The target is a C-type lectin domain-containing protein from the zebra mussel, Dreissena polymorpha. Its binding site combines an exposed β-strand edge with a neighboring hydrophobic patch bordered by basic side chains. A 64-residue minibinder meets this surface mainly through its first helix and second strand.

Target sequence: MPYLEMSSRSAKGLPSCALLCSDDCWYLKYEDDGSGSGTCDLYKLRDTRDTNLKFVNISNTYKKVEPSARKYIGITRIYSWQVAQDNCERFGGKLAAAETTSQLNAIRAIPVSQWLWLGARRNESGWFWLSGVAMDTTPAYNAEGGCLYLYEGNKIDAGCEGGHYSVCELQF

Starting binder sequence: MKKKKKITLEKQLPPDADDDDAFEAMAGLRPLIIEAFLRNENVTATIKLDDDGKIILTITFDED

Structure prediction before any mutation:
Amino acid sequence: MPYLEMSSRSAKGLPSCALLCSDDCWYLKYEDDGSGSGTCDLYKLRDTRDTNLKFVNISNTYKKVEPSARKYIGITRIYSWQVAQDNCERFGGKLAAAETTSQLNAIRAIPVSQWLWLGARRNESGWFWLSGVAMDTTPAYNAEGGCLYLYEGNKIDAGCEGGHYSVCELQF
Amino acid sequence: MKKKKKITLEKQLPPDADDDDAFEAMAGLRPLIIEAFLRNENVTATIKLDDDGKIILTITFDED
């Protein structure tokens, strides 16, 4: 059975607490006591092959998060489109869609790369985000791949077996 | 004026780790990433896997 082994110590803020979480430390909780320091709880995952890990609320002081807001994770490792999508699914998400200018700008602000896989494919009916939303623009280049990547803010039709960095989206 | 905060977490994969081991190690960071998004605003998260097999999680957010 996987479990989180906990240890606790004082730290002068979340960054200091995070520095203590190294090696097989996979989770931390920091509770600010209001004085510029706080309690730093460090959790080591003792079975990394368990896909049944659950998010556990460890604090009564959650900040409210917009439930519909998308969250983005930049992945700085070169993958093909399908491998990038498979990796995002392991996070419980998918390759990011940029359905709005605001979403596109949020993705571009992540310090990953100028060339990123995005979550859209071409079929006989046109281009669709993985959300099912139709793209309102045609990608600038039409390669015989039908996989979408972002280069310097431009949407490009690319060969799916190419290698790019990626951005995953989560919604929770 | 809000102050940006940055967290960096590093984990070294064993020398004999394969791609599936790397995937599982990165996926294991999901609880930390979710917690960061739930507790903070304007969160940016990146995961890097370098050529030496080091996984580097970087999280930035606004201190409220």
């Amino acid at each position: 059975m996987p479990y989180l082994e906990m240890s606790s110590r004082s730290a002068k803020g979340l960054p200091s607490c995070a520095l203590l979480c190294s090696d097989d430390c996979w989770y931390l909780k920091y509770e600010d006591d209001g004085s510029g320091s706080g309690t730093c709880d460090l959790y080591k995952l003792r079975d990394t092959r368990d896909t049944n890990l659950k998010f556990v609320n460890i604090s009564n002081t959650y900040k409210k998060v917009e439930p519909s807001a998308r969250k983005y994770i930049g992945i700085t490792r070169i993958y093909s489109w399908q491998v990038a999508q498979d990796n995002c699914e392991r996070f419980g998400g998918k390759l990011a869609a940029a359905e709005t200018t605001s979403q596109l700008n949020a993705i571009r602000a992540i310090p990953v790369s100028q060339w990123l896989w995005l979550g859209a494919r071409r079929n006989e009916s046109g281009w669709f985000w993985l959300s099912g939303v139709a793209m309102d623009t045609t990608p600038a280049y039409n390669a015989e791949g039908g996989c979408l990547y972002l280069y310097e803010g431009n949407k490009i039709d690319a060969g799916c077996e190419g290698g790019h960095y990626s951005v995953c989206e989560l919604q929770f | 004026m809000k102050k940006k905060k940055k967290i960096t977490l590093e984990k070294q994969l064993p020398p004999d780790a394969d791609d599936d081991d790397a995937f599982e190690a990165m996926a294991g960071l999901r609880p930390l990433i979710i917690e960061a998004f739930l507790r903070n605003e304007n969160v940016t998260a990146t995961i890097k896997l370098d050529d030496d097999g080091k996984i580097i999680l970087t999280i930035t957010f606004d201190e409220d």

Initially, the binder's second strand forms backbone hydrogen bonds with target Gly74 and Thr76, while its helix covers target residues including Ile73, Arg90, Phe91 and Phe172. All structures and changes in binding described here are computational predictions, with no laboratory measurement behind them. Each mutant is made from, and compared with, the best design so far, called the incumbent.

## Mutant 1: Lys6→Leu and Phe37→Met

Binder Lys6, in the first strand, has no stable target contact, whereas helical Phe37 rests against target Lys71 and Phe172. The double mutant ranks lower. Methionine reaches the same partners in a shifted pose and Leu6 remains unengaged, so the lost aromatic ring is a plausible but unproven cause.

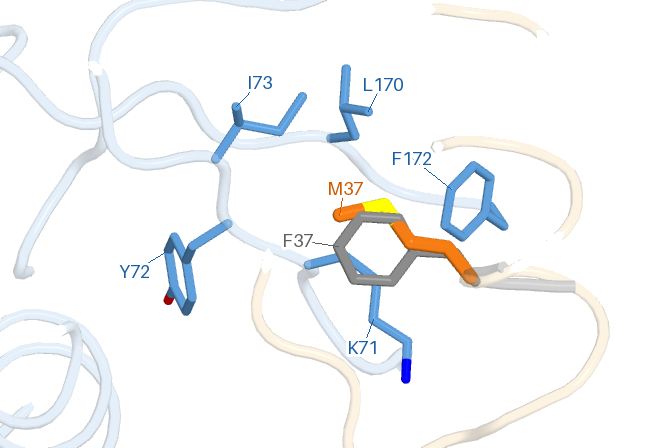
Binder Phe37→Met beside target Lys71, Ile73 and Phe172, with the old side chain gray, the new one orange and target residues blue. Only one of the repeated predictions is pictured each time, with dashes for its possible hydrogen bonds; the text goes by what most predictions agree on, which may be fewer bonds.

## Mutant 2: Thr46→Val

Thr46, on the binder's pairing strand, lies against target Gly74 and Pro111. Valine is predicted to be tolerated without clear benefit, and the incumbent stays. It keeps both contacts and adds target Val112, suggesting that the threonine hydroxyl is dispensable.

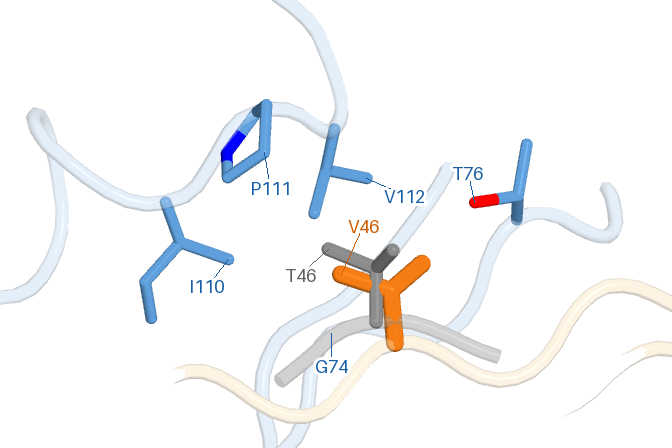
Binder Thr46→Val with target Gly74, Pro111 and Val112.

## Mutant 3: Thr8→Pro and Ile33→Glu

Binder Thr8 makes no lasting contact, while Ile33 projects from the helix onto target Ile73 and Phe91. The pair is computed to be strongly unfavorable, and no reliable binding arrangement emerges. Burying a carboxylate against hydrophobic residues is costly, and proline can disrupt a strand; either could be responsible.

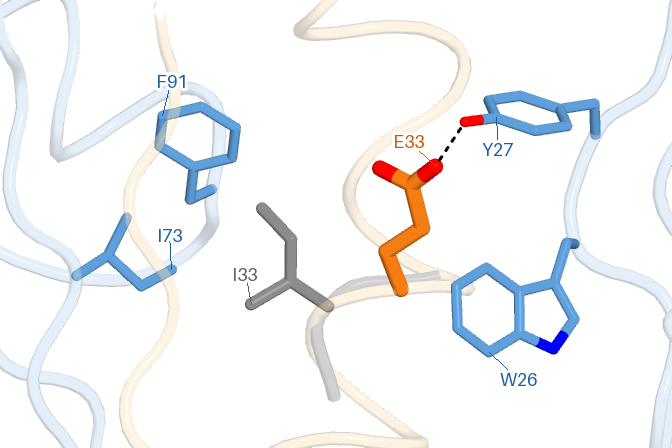
Binder Ile33→Glu with target Trp26, Tyr27, Ile73 and Phe91.

## Mutant 4: Phe23→Asp and Phe37→Ser

Early in the binder helix, Phe23 touches target Tyr79, Val83, Asn87 and Arg90; further along, Phe37 meets target Lys71 and Phe172. This mutant is a poorer predicted binder, and its placement is uncertain. Small polar residues probably remove useful packing at both ends of the helix.

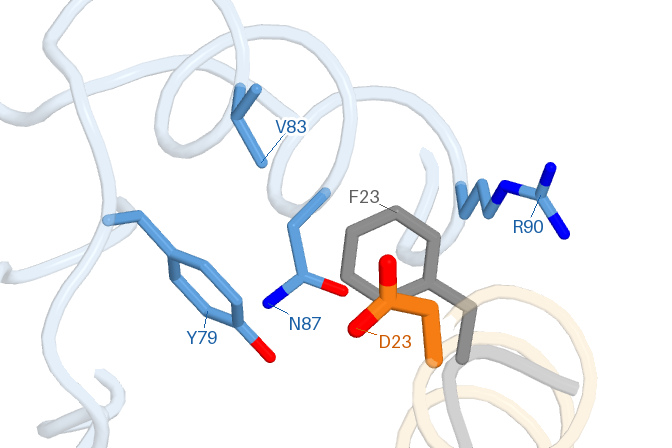
Binder Phe23→Asp, overlaid on the earlier design's pose, with target Tyr79, Val83, Asn87 and Arg90.

## Mutant 5: Met26→Ser

Met26 of the binder helix leans on target Phe91. The serine mutant ranks worse. Ser26 still touches that ring, but the binder moves and its Ile47 loses target Ile75. New contacts, including a salt bridge from binder Asp19 to target Arg77, apparently fail to offset the smaller nonpolar surface.

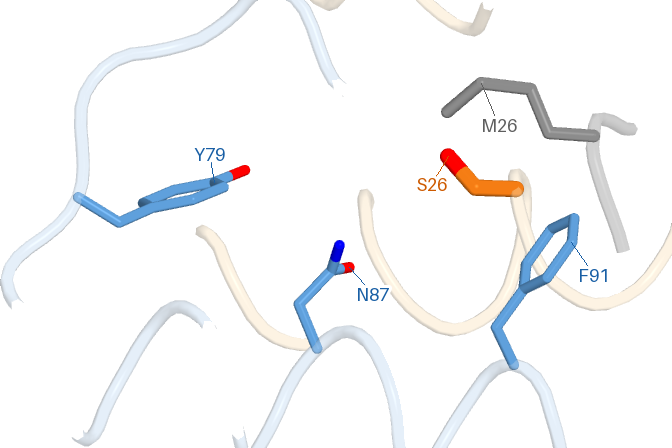
Binder Met26→Ser near target Tyr79, Asn87 and Phe91.

## Mutant 6: Lys5→Leu and Ala45→Asp

Binder Lys5 has no regular partner, and Ala45 hydrogen-bonds to target Gly74 through the backbone. Together the mutations are computed to be unfavorable. Asp45 preserves that bond and gains a salt bridge to target Lys71, but binder Leu38 leaves target Phe172. The ion pair may not repay the cost of desolvating aspartate, although the noncontacting Leu5 could also contribute.

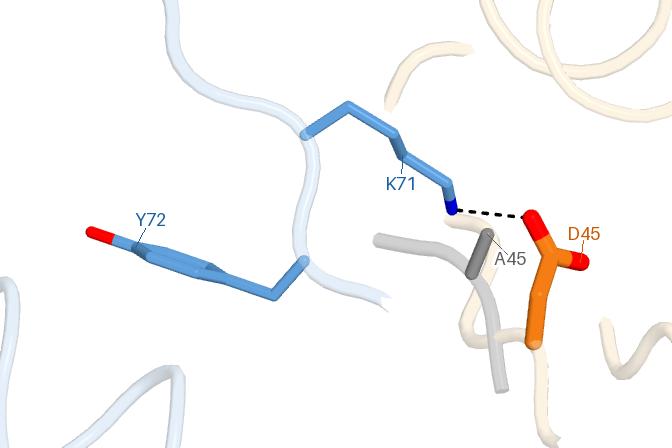
Binder Ala45→Asp beside target Lys71 and Tyr72.

## Mutant 7: Phe23→Tyr and Ala27→Lys

Binder Phe23 sits against target Tyr79, Val83, Asn87 and Arg90, while Ala27, a turn away, only grazes target Arg90 and Phe91. The combination ranks lower. Tyr23 retains just Asn87 and Arg90, Lys27 stays marginal, and binder Glu24 loses its salt bridge to Arg90. Added bulk, or positive charge near the arginine, may displace the helix.

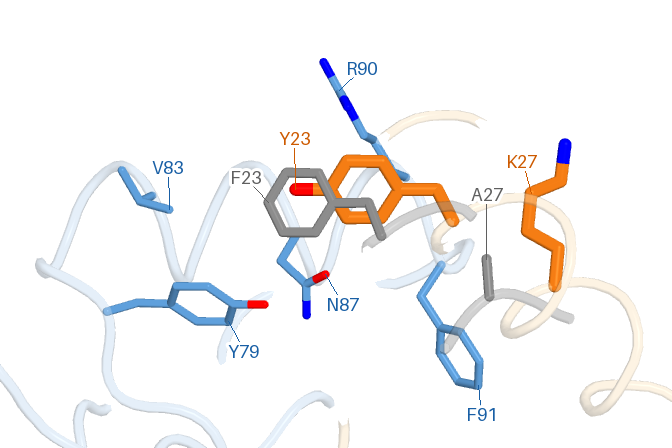
Binder Phe23→Tyr and Ala27→Lys with target Tyr79, Asn87, Arg90 and Phe91.

## Mutant 8: Arg39→Asn

Arg39, late in the binder helix, contacts target Tyr62. The mutation is predicted to be advantageous, and this mutant becomes the incumbent. In the adjusted pose, Asn39 merely brushes target Tyr27 and the stretch from Val56 to Ser59. These faint contacts do not explain the gain, which may instead come from removing a long, charged side chain.

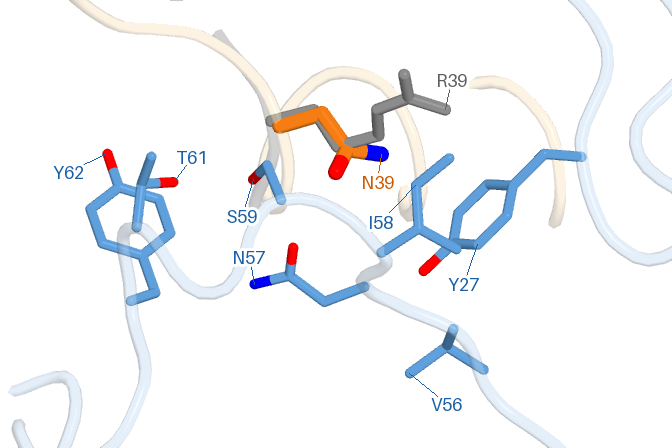
Binder Arg39→Asn with target Tyr27, Val56 to Ser59, and Tyr62.

## Mutant 9: Phe23→Leu and Ala45→Val

Binder Phe23 contacts target Tyr79, Val83, Asn87 and Arg90, whereas Ala45 offers only its backbone bond to target Gly74. The mutant is a better predicted binder, and both mutations are carried forward with Asn39. Leu23 keeps all its partners except Val83, and Val45 adds packing against target Ile73, although binder Met26 leaves target Phe91. Valine suits both a β-strand and a hydrophobic neighbor, but its contribution cannot be separated from that of leucine.

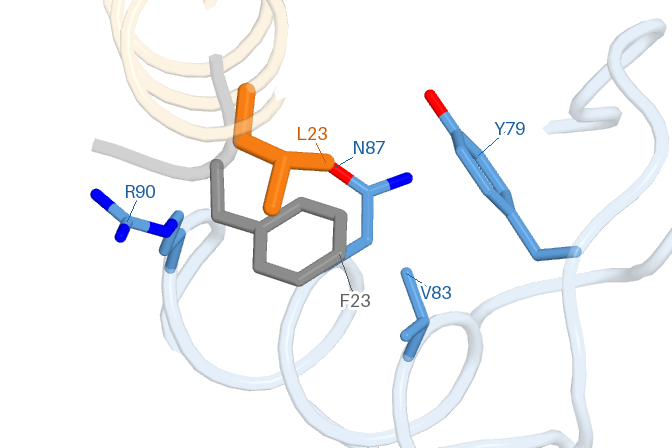
Binder Phe23→Leu among target Tyr79, Val83, Asn87 and Arg90.

## Mutant 10: Ile7→Leu and Phe37→Trp

In the new incumbent, Ile7 lacks a persistent contact and Phe37 still meets target Lys71 and Phe172. This mutant ranks far worse. Trp37 additionally reaches target Ile73 and Leu170, while Leu7 skims target Cys21 and Trp26. More contact need not mean a better fit: the indole may force an awkward pose, or Leu7 may alter the binder's own packing.

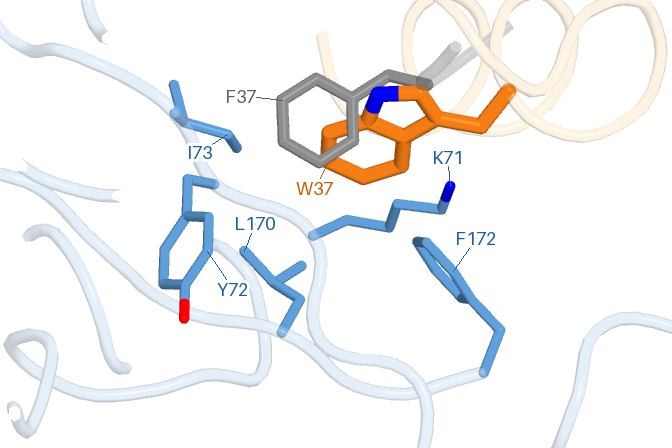
Binder Phe37→Trp with target Lys71, Ile73, Leu170 and Phe172.

## Mutant 11: Leu49→Val and Thr60→Asp

Binder Leu49 hydrogen-bonds through its backbone to target Thr76 and Arg77 and also lies against the arginine; Thr60, in the third strand, has no stable contact. The pair is predicted to be severely damaging. Val49 still touches Arg77 but loses those bonds, and binder Asp50 and Asp51 lose their hydrogen bond and salt bridge, respectively, to that arginine. This end of the strand pairing appears to loosen, while Asp60 gains no partner.

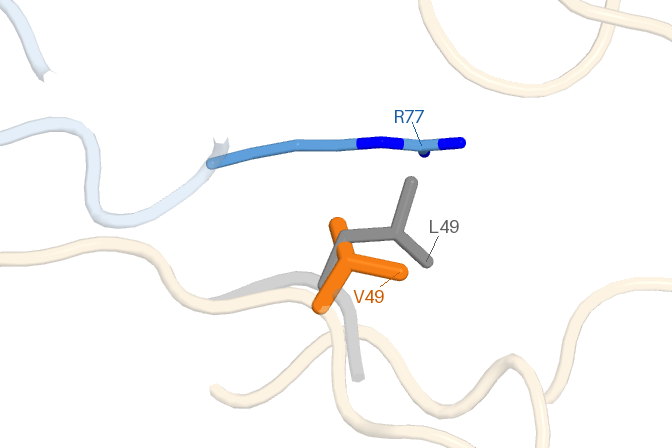
Binder Leu49→Val beside target Arg77, with the old binder overlaid on the new pose.

## Mutant 12: Leu49→His

Here binder Leu49, the partner of target Thr76 and Arg77, changes alone. Histidine is computed to be highly unfavorable. The complex cannot be placed with confidence, so contacts offer no explanation, but a rigid polar ring may substitute poorly for leucine against the arginine's aliphatic stem.

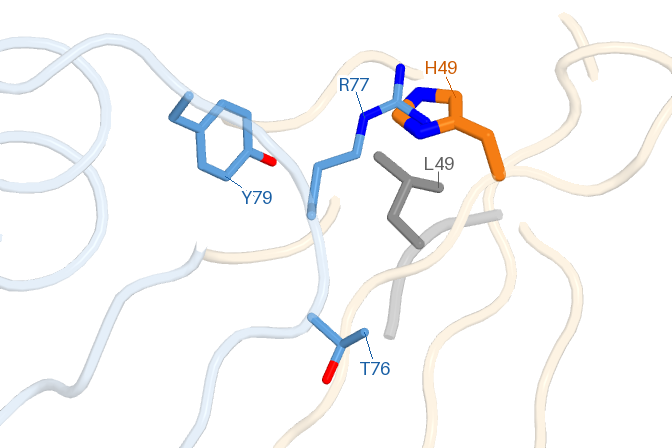
Binder Leu49→His, overlaid on the earlier design's pose, with target Thr76, Arg77 and Tyr79.

## Mutant 13: Phe37→Ile and Thr46→His

Binder Phe37 adjoins target Lys71 and Phe172, and Thr46 adjoins target Gly74 and Pro111. The result is a much poorer predicted binder. Ile37 keeps the same partners, but His46 trades Pro111 for a hydrogen bond to target Thr76, and binder Thr44 also loses Pro111. A salt bridge from binder Asp20 to target Arg90 disappears too. Both the bulkier strand residue and the missing phenyl ring are plausible causes.

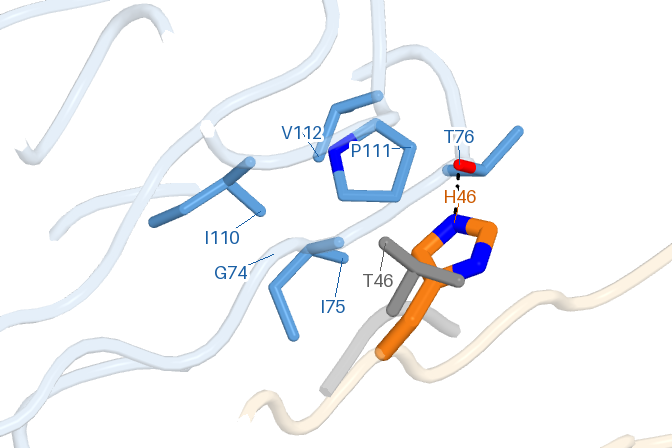
Binder Thr46→His with target Gly74, Thr76 and Pro111.

## Mutant 14: Leu49→Ala and Asp51→His

Binder Leu49 engages target Thr76 and Arg77, and Asp51, in the following loop, pairs with the arginine's charge. The mutant ranks far lower. Ala49 preserves the backbone bonds and some packing, but His51 scarcely reaches Arg77, and binder Asp20 loses its bridge to target Arg90. Reduced bulk and lost charge pairing probably outweigh a new bridge from binder Asp19 to Arg77.

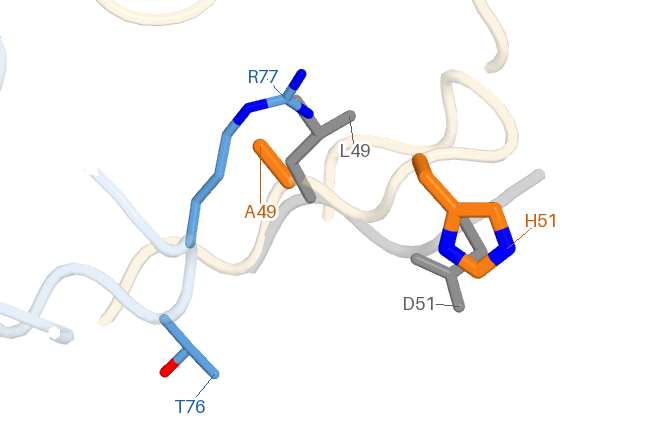
Binder Leu49→Ala and Asp51→His beside target Thr76 and Arg77.

## Mutant 15: Ala27→Arg and Asp50→Glu

In the incumbent, Ala27 rests on target Arg90 and Asp50 makes a backbone hydrogen bond to target Arg77. These mutations are predicted to be very damaging. Arg27 bonds to the backbone of Arg90, but Glu50 retains only a glancing contact with Arg77, and binder Leu23 loses target Tyr79. Disturbance of either the helix or the strand could account for the result.

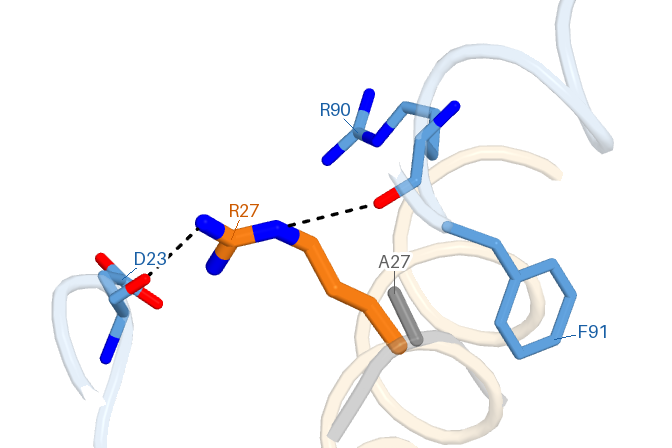
Binder Ala27→Arg with target Asp23, Arg90 and Phe91.

## Mutant 16: Ala27→Gln and Lys48→Thr

Binder Ala27 and Lys48 touch target Arg90 and Thr76, respectively. The double mutant ranks worse. Both new residues keep those partners, yet binder Leu23 again separates from target Tyr79. The recurrence suggests that a longer residue at position 27 moves the helix, though an effect of Thr48 is not excluded.

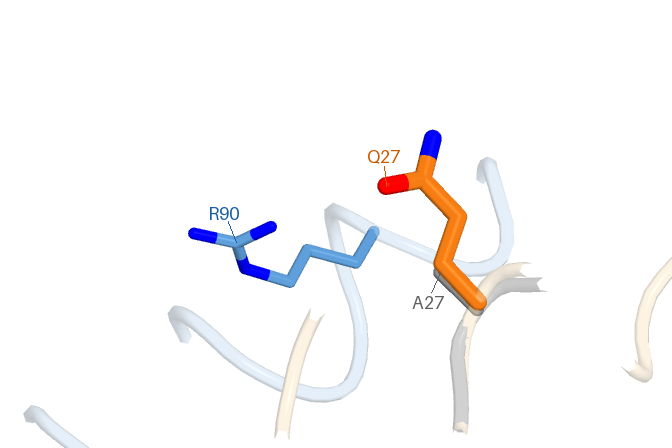
Binder Ala27→Gln beside target Arg90.

## Mutant 17: Ala27→Leu

Binder Ala27, against target Arg90, is now the only residue changed. Leucine is computed to be unfavorable. It adds contact with target Phe91, but binder Asp20 loses its bridge to Arg90 and Leu23 loses target Tyr79. Because charged, polar and hydrophobic replacements all accompany loss of the Tyr79 contact, size is the likely constraint.

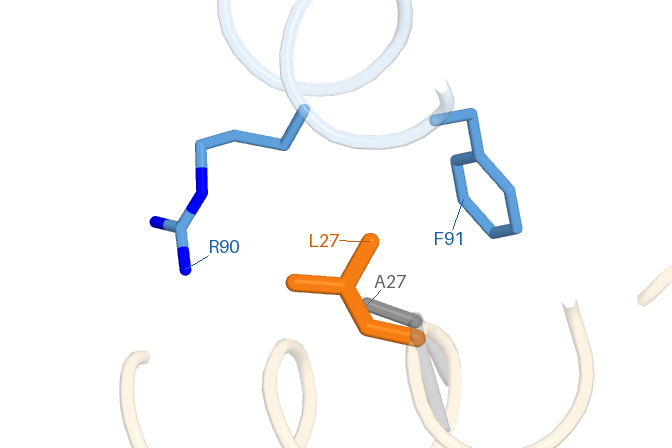
Binder Ala27→Leu with target Arg90 and Phe91.

## Mutant 18: Leu49→Val

Binder Leu49, which contacts target Thr76 and Arg77, becomes valine with Thr60 left intact. The mutant is a poorer predicted binder. The backbone bond to Thr76 survives, but Arg77 loses its hydrogen bonds with binder residues 49 and 50 and its bridge to Asp51. Branching close to the backbone may misalign this segment. The larger penalty in mutant 11 suggests that Thr60→Asp adds a cost there.

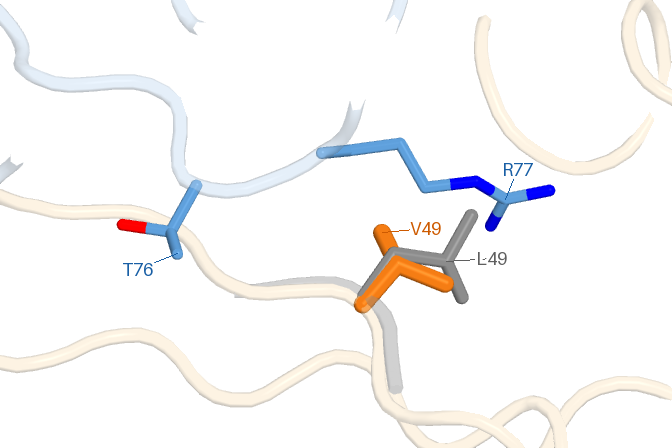
Binder Leu49→Val with target Thr76 and Arg77.

## Mutant 19: Asp18→Ser and Ala36→Tyr

Neither Asp18, in a binder loop, nor Ala36, in the helix, contacts the target consistently. The mutant ranks higher and replaces the incumbent. Tyr36 now lies against target Pro2, while Ser18 remains unengaged. Aromatic rings pack well on proline, which offers a likely explanation, but neither mutation is tested alone.

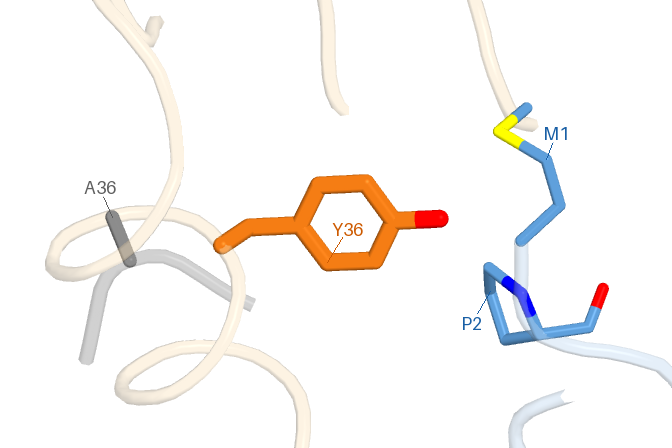
Binder Ala36→Tyr beside target Met1 and Pro2.

## What the target favors

Mutant 19 is the best design overall and ranks far better than the start. It carries Asp18→Ser, Phe23→Leu, Ala36→Tyr, Arg39→Asn and Ala45→Val, and its interface is predicted with confidence.

Final binder sequence: MKKKKKITLEKQLPPDASDDDALEAMAGLRPLIIEYFLNNENVTVTIKLDDDGKIILTITFDED

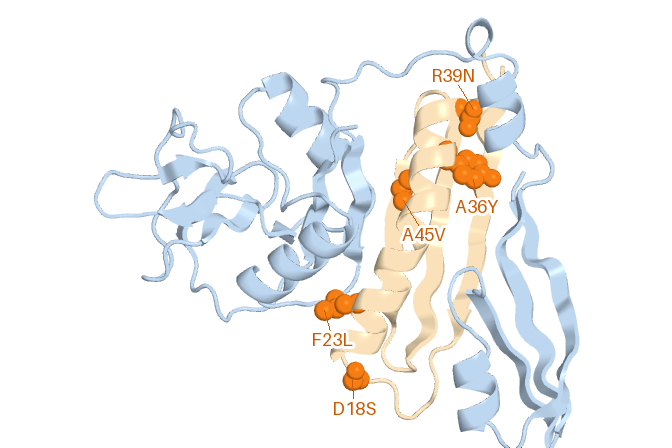
The final complex, with the target pale blue, the binder pale orange and side chains that differ from the start shown as orange spheres.

The predictions favor a binder strand, spanning positions 45 to 50, that hydrogen-bonds along target Gly74, Thr76 and Arg77. Hydrophobic Val45 and Ile47 cover target Ile73, with Ile47 also reaching Ile75 and Phe91, and a compact β-branched residue, threonine or valine, suits position 46. The end of this strand appears especially sensitive: leucine is preferred at 49, followed by aspartates at 50 and 51 that engage target Arg77.

On the binder helix, the favored pattern is Leu23, Met26, Ile33 and Phe37 for nonpolar packing, a small alanine at 27, and acidic Asp20 and Glu24 facing target Arg90. Asparagine is preferred to arginine at 39, and Tyr36 extends the interface to target Pro2. The case for Leu23, Ile33, Tyr36, Phe37, Val45, Asp50 and Asp51 rests on paired mutations and is correspondingly less certain.

The predictions argue against enlarging position 27, putting charged or small polar residues on the hydrophobic face, and loosening the contacts around target Arg77. An added salt bridge or a larger ring is unlikely to improve predicted binding if it displaces the contacts already in place.